# Designing an antibody Fv against a DUF507 family protein

The target is a DUF507 family protein from Chloroflexota, possibly just one domain of it: MPFYTVNLDPILEELDIPMIKSARIEVDRYIQEILGTIDADSETVWPLLHEKLQDPVWAEDFKKQLKAKWDARDWRKGLLS

The starting Fv, with heavy (H:) and light (L:) chains each numbered sequentially: VH: QVQLVQSGAEVKKPGSSVKVSCKASGGTISNFNLSWVRQAPGQGLEWMGWIRVYYGLTNYAQKFQGRVIITADESSNTAYMELNSLKSEDTAVYYCAKPVYKLVRVRGELDPRLTVIWGQGTMVTVSS VL: DIVLTQTPLSLPVSLGDQASISCRSSQSLLLSDGNIFFHWYLQKPGQSPKLLIYKVSNRASGVPDRFSGSGSGTDFTLKISRVEAEDLGVYFCSQNTKAPSRTFGAGTKLELK

Predicted complex (target, then binder):
Amino acid sequence: MPFYTVNLDPILEELDIPMIKSARIEVDRYIQEILGTIDADSETVWPLLHEKLQDPVWAEDFKKQLKAKWDARDWRKGLLS
Amino acid sequence: QVQLVQSGAEVKKPGSSVKVSCKASGGTISNFNLSWVRQAPGQGLEWMGWIRVYYGLTNYAQKFQGRVIITADESSNTAYMELNSLKSEDTAVYYCAKPVYKLVRVRGELDPRLTVIWGQGTMVTVSS
Amino acid sequence: DIVLTQTPLSLPVSLGDQASISCRSSQSLLLSDGNIFFHWYLQKPGQSPKLLIYKVSNRASGVPDRFSGSGSGTDFTLKISRVEAEDLGVYFCSQNTKAPSRTFGAGTKLELK
């Protein structure tokens, strides 16, 4: 379980990202891209992310990156039909 | 410490299937991200796919799409890779592997340091 | 399809030599966020592969300082400053820049002259 994504529920709500299993899978992938980890589990990702989020400047940039990655997934729906 | 122990060698006929097991110890498989990689004799490594066990989510290399099935059984703490419609070209050693991070503090910041734990490999020979 | 091409395929050395192995990617591995998911593995005779270097230049846990990685974009190099007997085996480069595509180079065999 990338159960650590539950700890991000306030951020997911702010970014208008659904708090459902399929969205959490994508969010975990985007977070690992941002952090530069490779197939890490929750015991790795959460301590790393949590500490970085304590920096308000990093946290604002993180939200911008996460939202951009989330929004970019939707433009491809028309290309696959 | 996480260890991965694989099932024994198998000899198969063309057109049949093989199911290789990868039993975990030192950790709970439901939390694992596992990859399967194979190596034909005297040849390089070839990635087959991965599983995120908790989600039941799998991803397969295009070459193996439709022939490979990667699963996990949480009750036995074991992952499986099944390869169908075997051909002689599928003769190889099959490995399961898991990335493992150590978090170390460097100048006050957490630094994730990667290693990879591999199973010992399972030889699958496909011959008539 | 990202193809990794290693050179040389065989590298004969004496113990104590410096060794250098190259890997070239058919496409740039540099992502827009600056990440490069390019790695080196060593497979010793009769053993499973072992991660040596990840993300171009980071030594994996337990890997000695004599191993170093460098490169950018499409061209990557693994260097061994002083070859020891335990370093003999086959070296593979690898990339996992964009799922699902993960690929390996064909390998470079480091062997005694």
């Amino acid at each position: 379980m990338p159960f650590y994504t539950v700890n991000l529920d306030p951020i997911l709500e702010e970014l208008d990202i659904p708090m459902i299993k399929s969205a959490r899978i994508e969010v975990d992938r985007y977070i690992q891209e941002i952090l530069g980890t490779i197939d890490a589990d929750s015991e790795t990702v959460w301590p790393l992310l949590h500490e970085k989020l304590q920096d308000p400047v990093w946290a604002e940039d993180f939200k911008k990156q996460l939202k951009a990655k989330w929004d970019a997934r939707d433009w491809r729906k028309g290309l696959l039909s | 410490q996480v260890q991965l122990v694989q099932s024994g060698a198998e000899v198969k006929k063309p057109g049949s299937s093989v199911k290789v097991s990868c039993k975990a110890s030192g950790g709970t498989i439901s939390n694992f991200n596992l990859s399967w990689v194979r190596q034909a004799p005297g040849q390089g490594l070839e990635w087959m796919g991965w599983i995120r066990v908790y989600y039941g989510l799998t991803n397969y290399a295009q070459k193996f799409q439709g022939r490979v099935i990667i699963t996990a059984d949480e009750s036995s703490n074991t992952a499986y890779m099944e390869l169908n419609s075997l051909k002689s070209e599928d003769t190889a050693v099959y490995y399961c592997a898991k990335p493992v991070y150590k978090l170390v503090r460097v100048r006050g910041e957490l630094d994730p340091r990667l290693t990879v734990i591999w199973g010992q490999g399972t030889m699958v020979t496909v011959s008539s | 399809d990202i193809v990794l091409t290693q050179t040389p395929l065989s590298l004969p050395v004496s113990l104590g030599d410096q060794a250098s192995i190259s890997c070239r990617s058919s496409q740039s591995l540099l992502l827009s966020d600056g990440n490069i998911f390019f790695h080196w593995y060593l497979q010793k005779p009769g053993q499973s592969p072992k991660l040596l270097i990840y993300k171009v230049s980071n030594r994996a846990s337990g890997v000695p300082d004599r191993f170093s990685g460098s490169g950018s974009g499409t061209d990557f190099t693994l260097k061994i400053s002083r070859v020891e007997a335990e370093d003999l085996g086959v070296y593979f480069c690898s990339q996992n820049t964009k799922a699902p595509s993960r690929t390996f180079g064909a390998g470079t065999k480091l062997e005694l002259k």

Every structure here, and every verdict on whether a change helps, harms or preserves binding, comes from computation rather than measurement.

## Around the target's Ile25 and Asp39

We begin with two replacements at once, H:L57V + L:R102P. H:Leu57, in CDR-H2, rests against the target's Ile25, while L:Arg102, in CDR-L3, forms a salt bridge with the target's Asp39.

By the model, this variant is far less likely to bind than the starting design, which remains our baseline. No reliable pose emerges. Valine may be too short to reach Ile25, and proline offers a carboxylate no hydrogen bond, but we cannot tell which change does the damage.

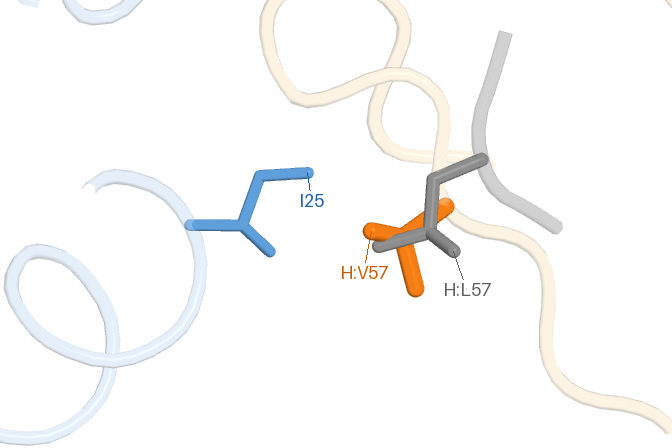
H:L57V beside the target's Ile25, with the old side chain in gray, the new one in orange and the target in blue. Each close-up shows one of several predicted models, with close polar atoms joined by dashes; only those that persist from model to model count as bonds in the text.

Next comes H:N33D, in CDR-H1. H:Asn33 lies against the target's Asp39 and hydrogen-bonds to the backbone of both Asp39 and Ala40.

The computed likelihood of binding drops sharply, and the model cannot place the antibody with confidence. Aspartate has almost the shape of asparagine, so look to the chemistry. It lacks the amide's hydrogen-bond donor and brings a negative charge to a loop that already carries the target's Asp39 and Asp41. Both effects probably count against it.

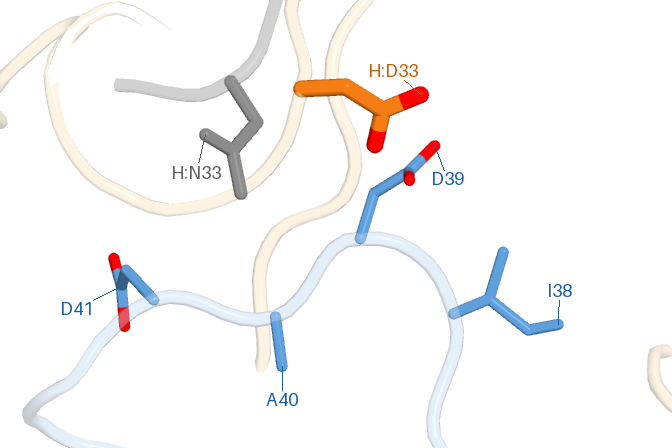
H:N33D with the target's Ile38, Asp39, Ala40 and Asp41.

## Acidic residues on the target's helices

The third trial is H:E109S. This CDR-H3 glutamate has no consistent contact with the target.

The model finds the variant about as likely to bind as the baseline, so we keep the glutamate. The serine only grazes the target's Glu51. You might expect a reward for removing an acid near another acid, but this position seems too peripheral for that to matter.

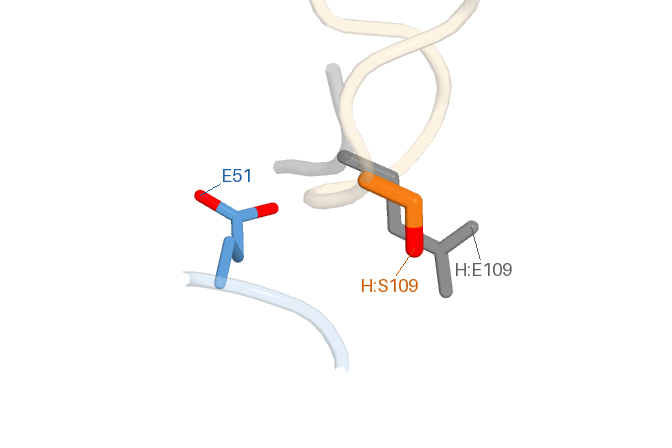
H:E109S and the target's Glu51.

Now take H:R52G, in CDR-H2, where H:Arg52 makes a salt bridge with the target's Asp28.

Here the prediction is a variant much less likely to bind, with no dependable pose. Glycine removes both the positive charge and the long side chain that delivers it, and may loosen the loop as well. The charge pair is plausibly an anchor, although such a drastic replacement cannot separate these effects.

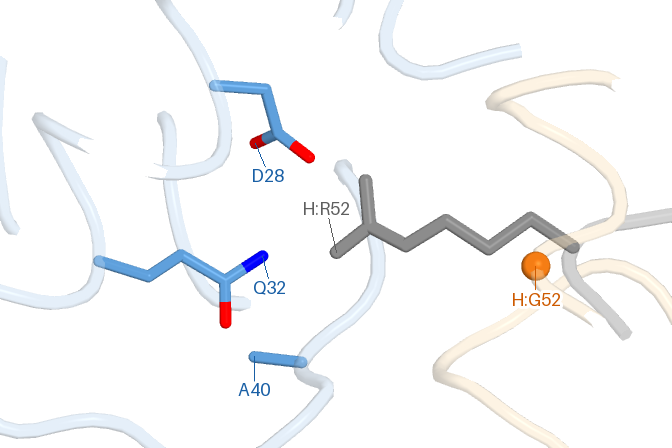
H:R52G with the target's Asp28, Gln32 and Ala40.

## The loop from Gly36 to Asp41 and the helix beyond

In H:P99E + L:F37W, both positions face the same target loop. H:Pro99, in CDR-H3, sits against Asp39, and L:Phe37, in CDR-L1, sits against Ile38.

Binding becomes far less likely in the model, which settles on no convincing complex. Glutamate would put another acid beside Asp39 and give up proline's rigidity, while tryptophan may be too large for the space by Ile38. Either could be responsible.

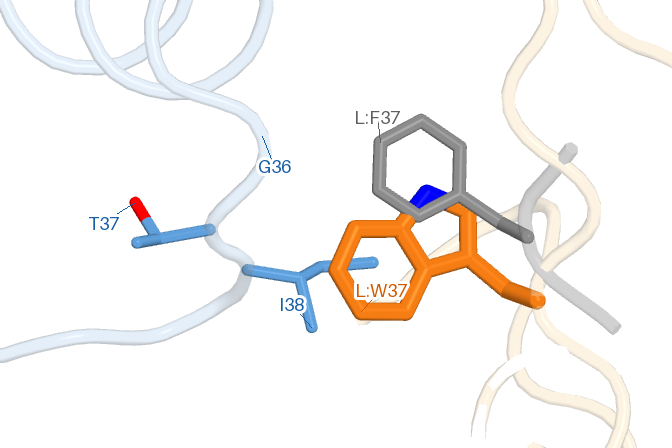
L:F37W with the target's Gly36, Thr37 and Ile38.

The next pair is H:L103H + L:K55S. H:Leu103, in CDR-H3, touches the target's Pro47. L:Lys55, in CDR-L2, lies along the target's Gly36 and hydrogen-bonds to its backbone.

This variant is much less likely to bind, by the model, and its pose is unresolved. Histidine is a more polar partner for a proline ring, and serine probably cannot span the distance that lysine covers. Two contacts are at risk together, so neither can be singled out.

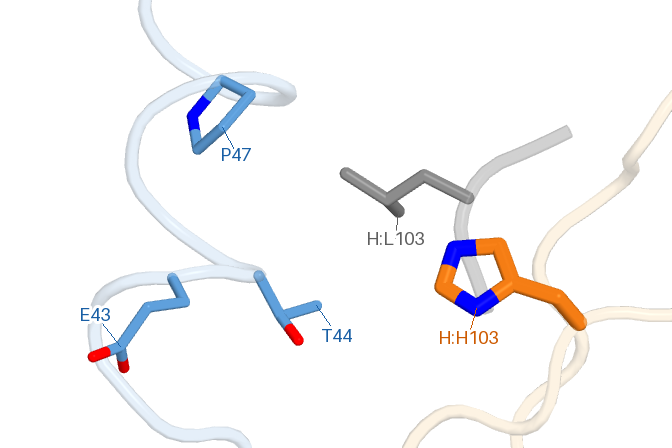
H:L103H with the target's Glu43, Thr44 and Pro47.

What about L:N96S? This CDR-L3 asparagine makes only glancing contact with the target's Ile38.

The predicted chance of binding is essentially unchanged, and the baseline stands. The smaller serine has no persistent contact with the target, which suggests that the asparagine's light touch contributes little in this design.

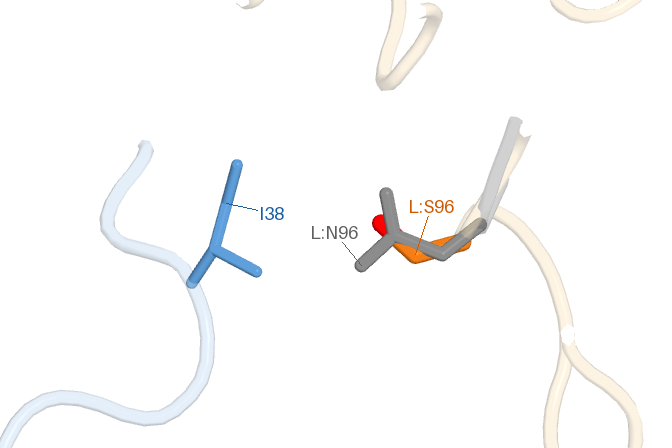
L:N96S and the target's Ile38.

With H:N33W we return to the CDR-H1 asparagine that bonds to the backbone of the target's Asp39 and Ala40.

The model rates this variant less likely to bind, so the asparagine stays. Tryptophan still leans on Asp39, but both backbone hydrogen bonds are gone. Set this beside the aspartate result. A bulky neutral ring costs less than a similarly shaped acid, yet both fall short, so the site seems to favor a small neutral amide.

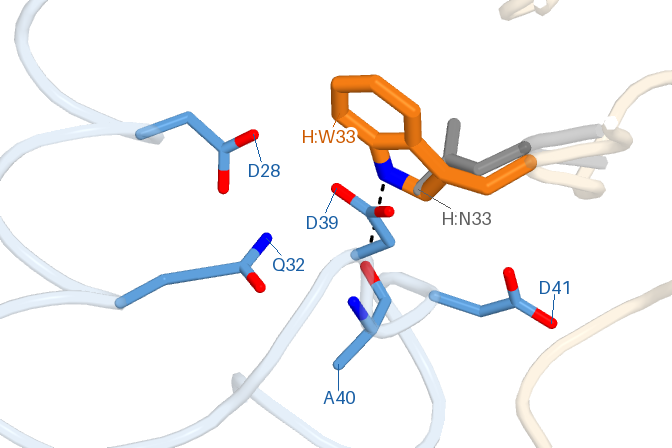
H:N33W with the target's Asp28, Gln32, Asp39, Ala40 and Asp41.

## CDR-L1 and the target's Glu33 and Lys69

Our next replacement is L:D33E. L:Asp33 just brushes two target residues of opposite charge, Glu33 and Lys69.

By the model, the variant is more likely to bind, and it becomes the baseline. L:Glu33 forms a salt bridge with the target's Lys69 and presses against the target's Glu33. One extra methylene appears to provide the reach for a proper charge pair. It also brings two acids close together, but the gains seem to outweigh that repulsion.

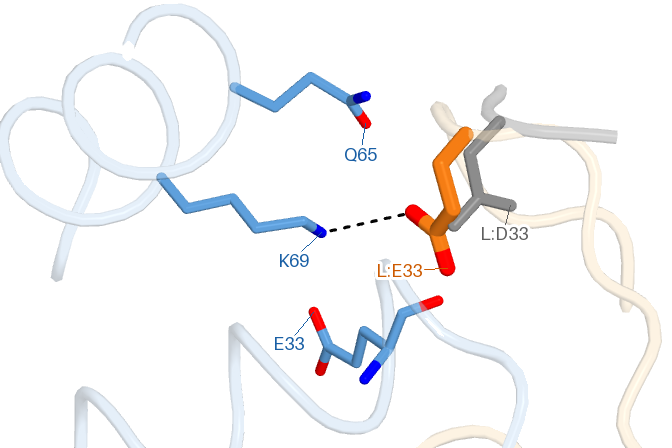
L:D33E with the target's Glu33, Gln65 and Lys69.

## The hydrophobic contacts of the heavy chain

Working from the design that carries L:D33E, we try H:L103F + H:P112R, both in CDR-H3. H:Leu103 meets the target's Pro47, and H:Pro112 nestles against the target's Thr37 and Leu48.

The pair leaves the antibody far less likely to bind in the prediction, with no trustworthy pose. Arginine puts a long, charged side chain where a compact ring met a largely nonpolar surface, and phenylalanine may crowd its site. Both replacements of H:Leu103 have come with a second change, so we do not know how either behaves alone.

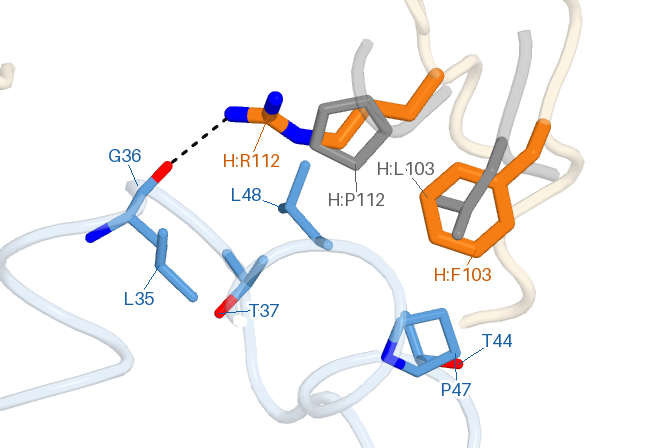
H:L103F + H:P112R with the target's Thr37, Thr44, Pro47 and Leu48.

Two tyrosines change in H:Y55W + H:Y101K. In the baseline, H:Tyr55 of CDR-H2 contacts the target's Phe3 and Ile25, and its backbone hydrogen-bonds to the target's Lys21. H:Tyr101 of CDR-H3 spreads over the target's Thr37, Ile38, Ala40 and Thr44, with a hydrogen bond to the Ile38 backbone.

The model judges this variant much less likely to bind and finds no secure docking arrangement. A flexible, charged lysine is probably a poor substitute for a ring with so many neighbors. The larger tryptophan could also contribute.

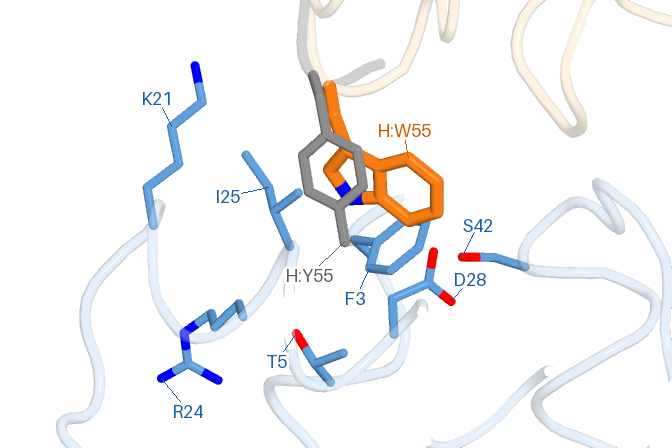
H:Y55W with the target's Phe3, Lys21, Arg24 and Ile25.

H:Y101Q alters just one of those tyrosines, the one covering the target's Thr37, Ile38, Ala40 and Thr44.

On its own, this makes binding far less likely by the model, and again the pose is uncertain. Glutamine can form hydrogen bonds, but like lysine it has no broad, flat face. That shared lack suggests that the aromatic ring matters here. Losing it could explain the previous trial too, which leaves the effect of H:Y55W open.

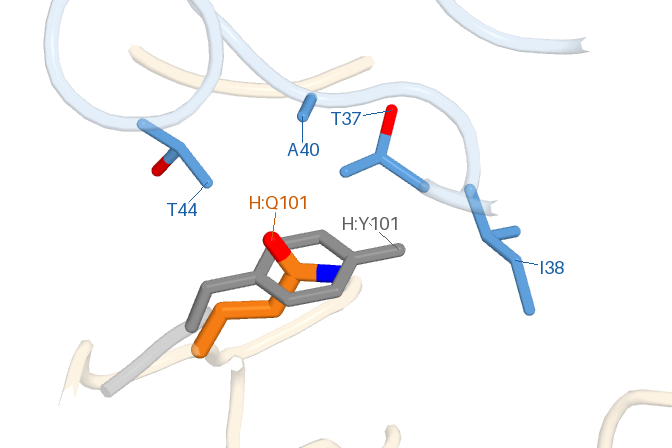
H:Y101Q with the target's Thr37, Ile38, Ala40 and Thr44.

## The light-chain loops and CDR-H2

Back in CDR-L1, consider L:N35Q. L:Asn35 hydrogen-bonds to the backbone of the target's Glu33.

The variant comes out less likely to bind in the model and is set aside. Glutamine keeps the hydrogen bond and adds contact with the target's Gly36. Meanwhile, the target's Ile38 gains contact with L:Lys55 and loses its packing with H:Tyr101. The longer side chain may nudge the interface out of its preferred fit, though the contacts alone do not settle the reason.

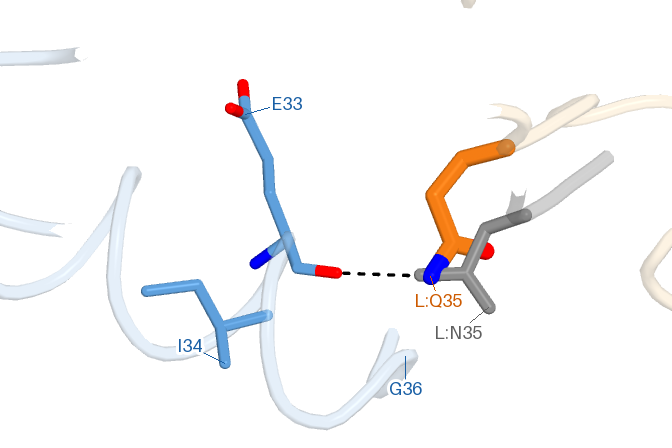
L:N35Q with the target's Glu33, Ile34 and Gly36.

Now L:R102Y revisits the CDR-L3 arginine that forms a salt bridge with the target's Asp39.

This design is more likely to bind, according to the model, and takes over as the baseline. The tyrosine both hydrogen-bonds to Asp39 and lies against it. The salt bridge is evidently dispensable when another side chain can engage the aspartate, and a ring bearing a hydroxyl offers surface and a donor together. The proline in our first trial had no such donor.

Other contacts shift too. The backbone of H:Tyr101 gains a hydrogen bond to the target's Thr44, and L:Lys98 comes near the target's like-charged Arg29. H:Tyr101 and L:His39 stop packing against the target's Ile38, and H:Leu103 leaves the target's Pro47. The gain may therefore reflect more than the local contact.

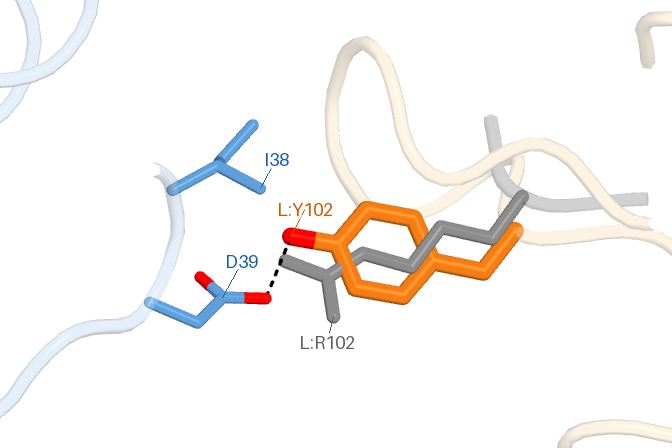
L:R102Y with the target's Ile38 and Asp39.

On the baseline carrying L:D33E + L:R102Y, we try H:G56D + L:F38L. Neither H:Gly56, in CDR-H2, nor L:Phe38, in CDR-L1, has a steady contact with the target.

The computed likelihood of binding rises, and both replacements are carried forward. Neither new side chain engages the target, and the backbone hydrogen bond from H:Tyr101 to the target's Thr44 disappears. The contacts do not explain this result. An indirect effect on loop shape is possible, but we cannot credit either replacement separately.

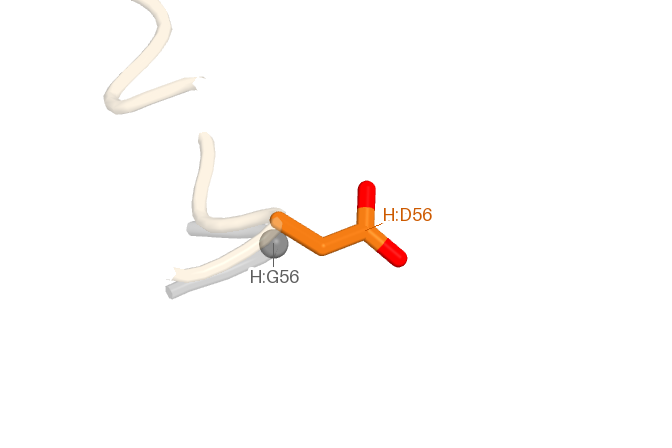
A close-up of H:G56D, with no target residue near enough to be drawn.

## The interface as a whole

The best design carries H:G56D + L:D33E + L:F38L + L:R102Y. By the model, it is far more likely to bind than the starting antibody, and its interface is predicted with confidence.

Here is its sequence: VH: QVQLVQSGAEVKKPGSSVKVSCKASGGTISNFNLSWVRQAPGQGLEWMGWIRVYYDLTNYAQKFQGRVIITADESSNTAYMELNSLKSEDTAVYYCAKPVYKLVRVRGELDPRLTVIWGQGTMVTVSS VL: DIVLTQTPLSLPVSLGDQASISCRSSQSLLLSEGNIFLHWYLQKPGQSPKLLIYKVSNRASGVPDRFSGSGSGTDFTLKISRVEAEDLGVYFCSQNTKAPSYTFGAGTKLELK

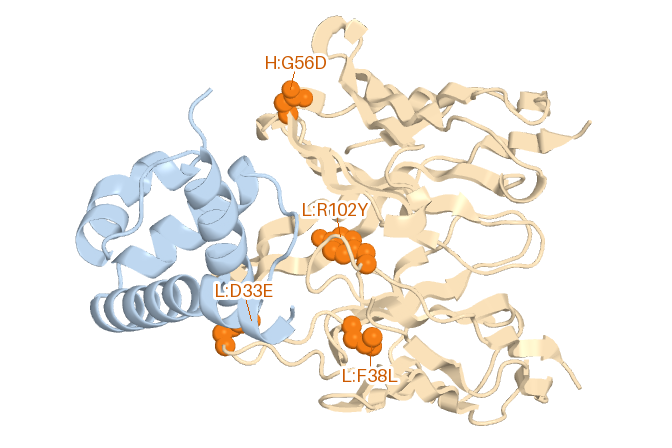
The whole final complex, with the target in pale blue, the binder in pale orange and the side chains that differ from the start as orange spheres.

So what does this target want? The predictions favor a close grip on its loop from Gly36 to Asp41. That means a small neutral amide at H:33 for the backbone of Asp39 and Ala40, and a tyrosine at H:101 to cover Thr37 and Ala40 and bond to the Ile38 backbone. At L:102, tyrosine is preferred to arginine as a partner for Asp39.

Around that loop, they favor complementary charges with enough reach. H:Arg52 pairs with the target's Asp28, and in the final design with Asp39 as well, while L:Glu33 reaches the target's Lys69. H:Lys98 and H:Arg105 pair with the target's Asp41 and Glu51, though no trial tests them.

The modelled complex also has H:Tyr55 and H:Leu57 against the target's Ile25, H:Leu103 and H:Pro112 against its Leu48, and H:Pro99, L:Phe37 and L:Lys55 along the central loop. Keeping these is prudent, but they change only in pairs, so their individual importance is unknown.

Finally, the predictions argue against an acid or a bulky ring at H:33, stripping the side chain from H:52, trading the ring at H:101 for a flexible polar chain, and lengthening the amide at L:35. Serine at the marginal positions H:109 and L:96 makes little predicted difference.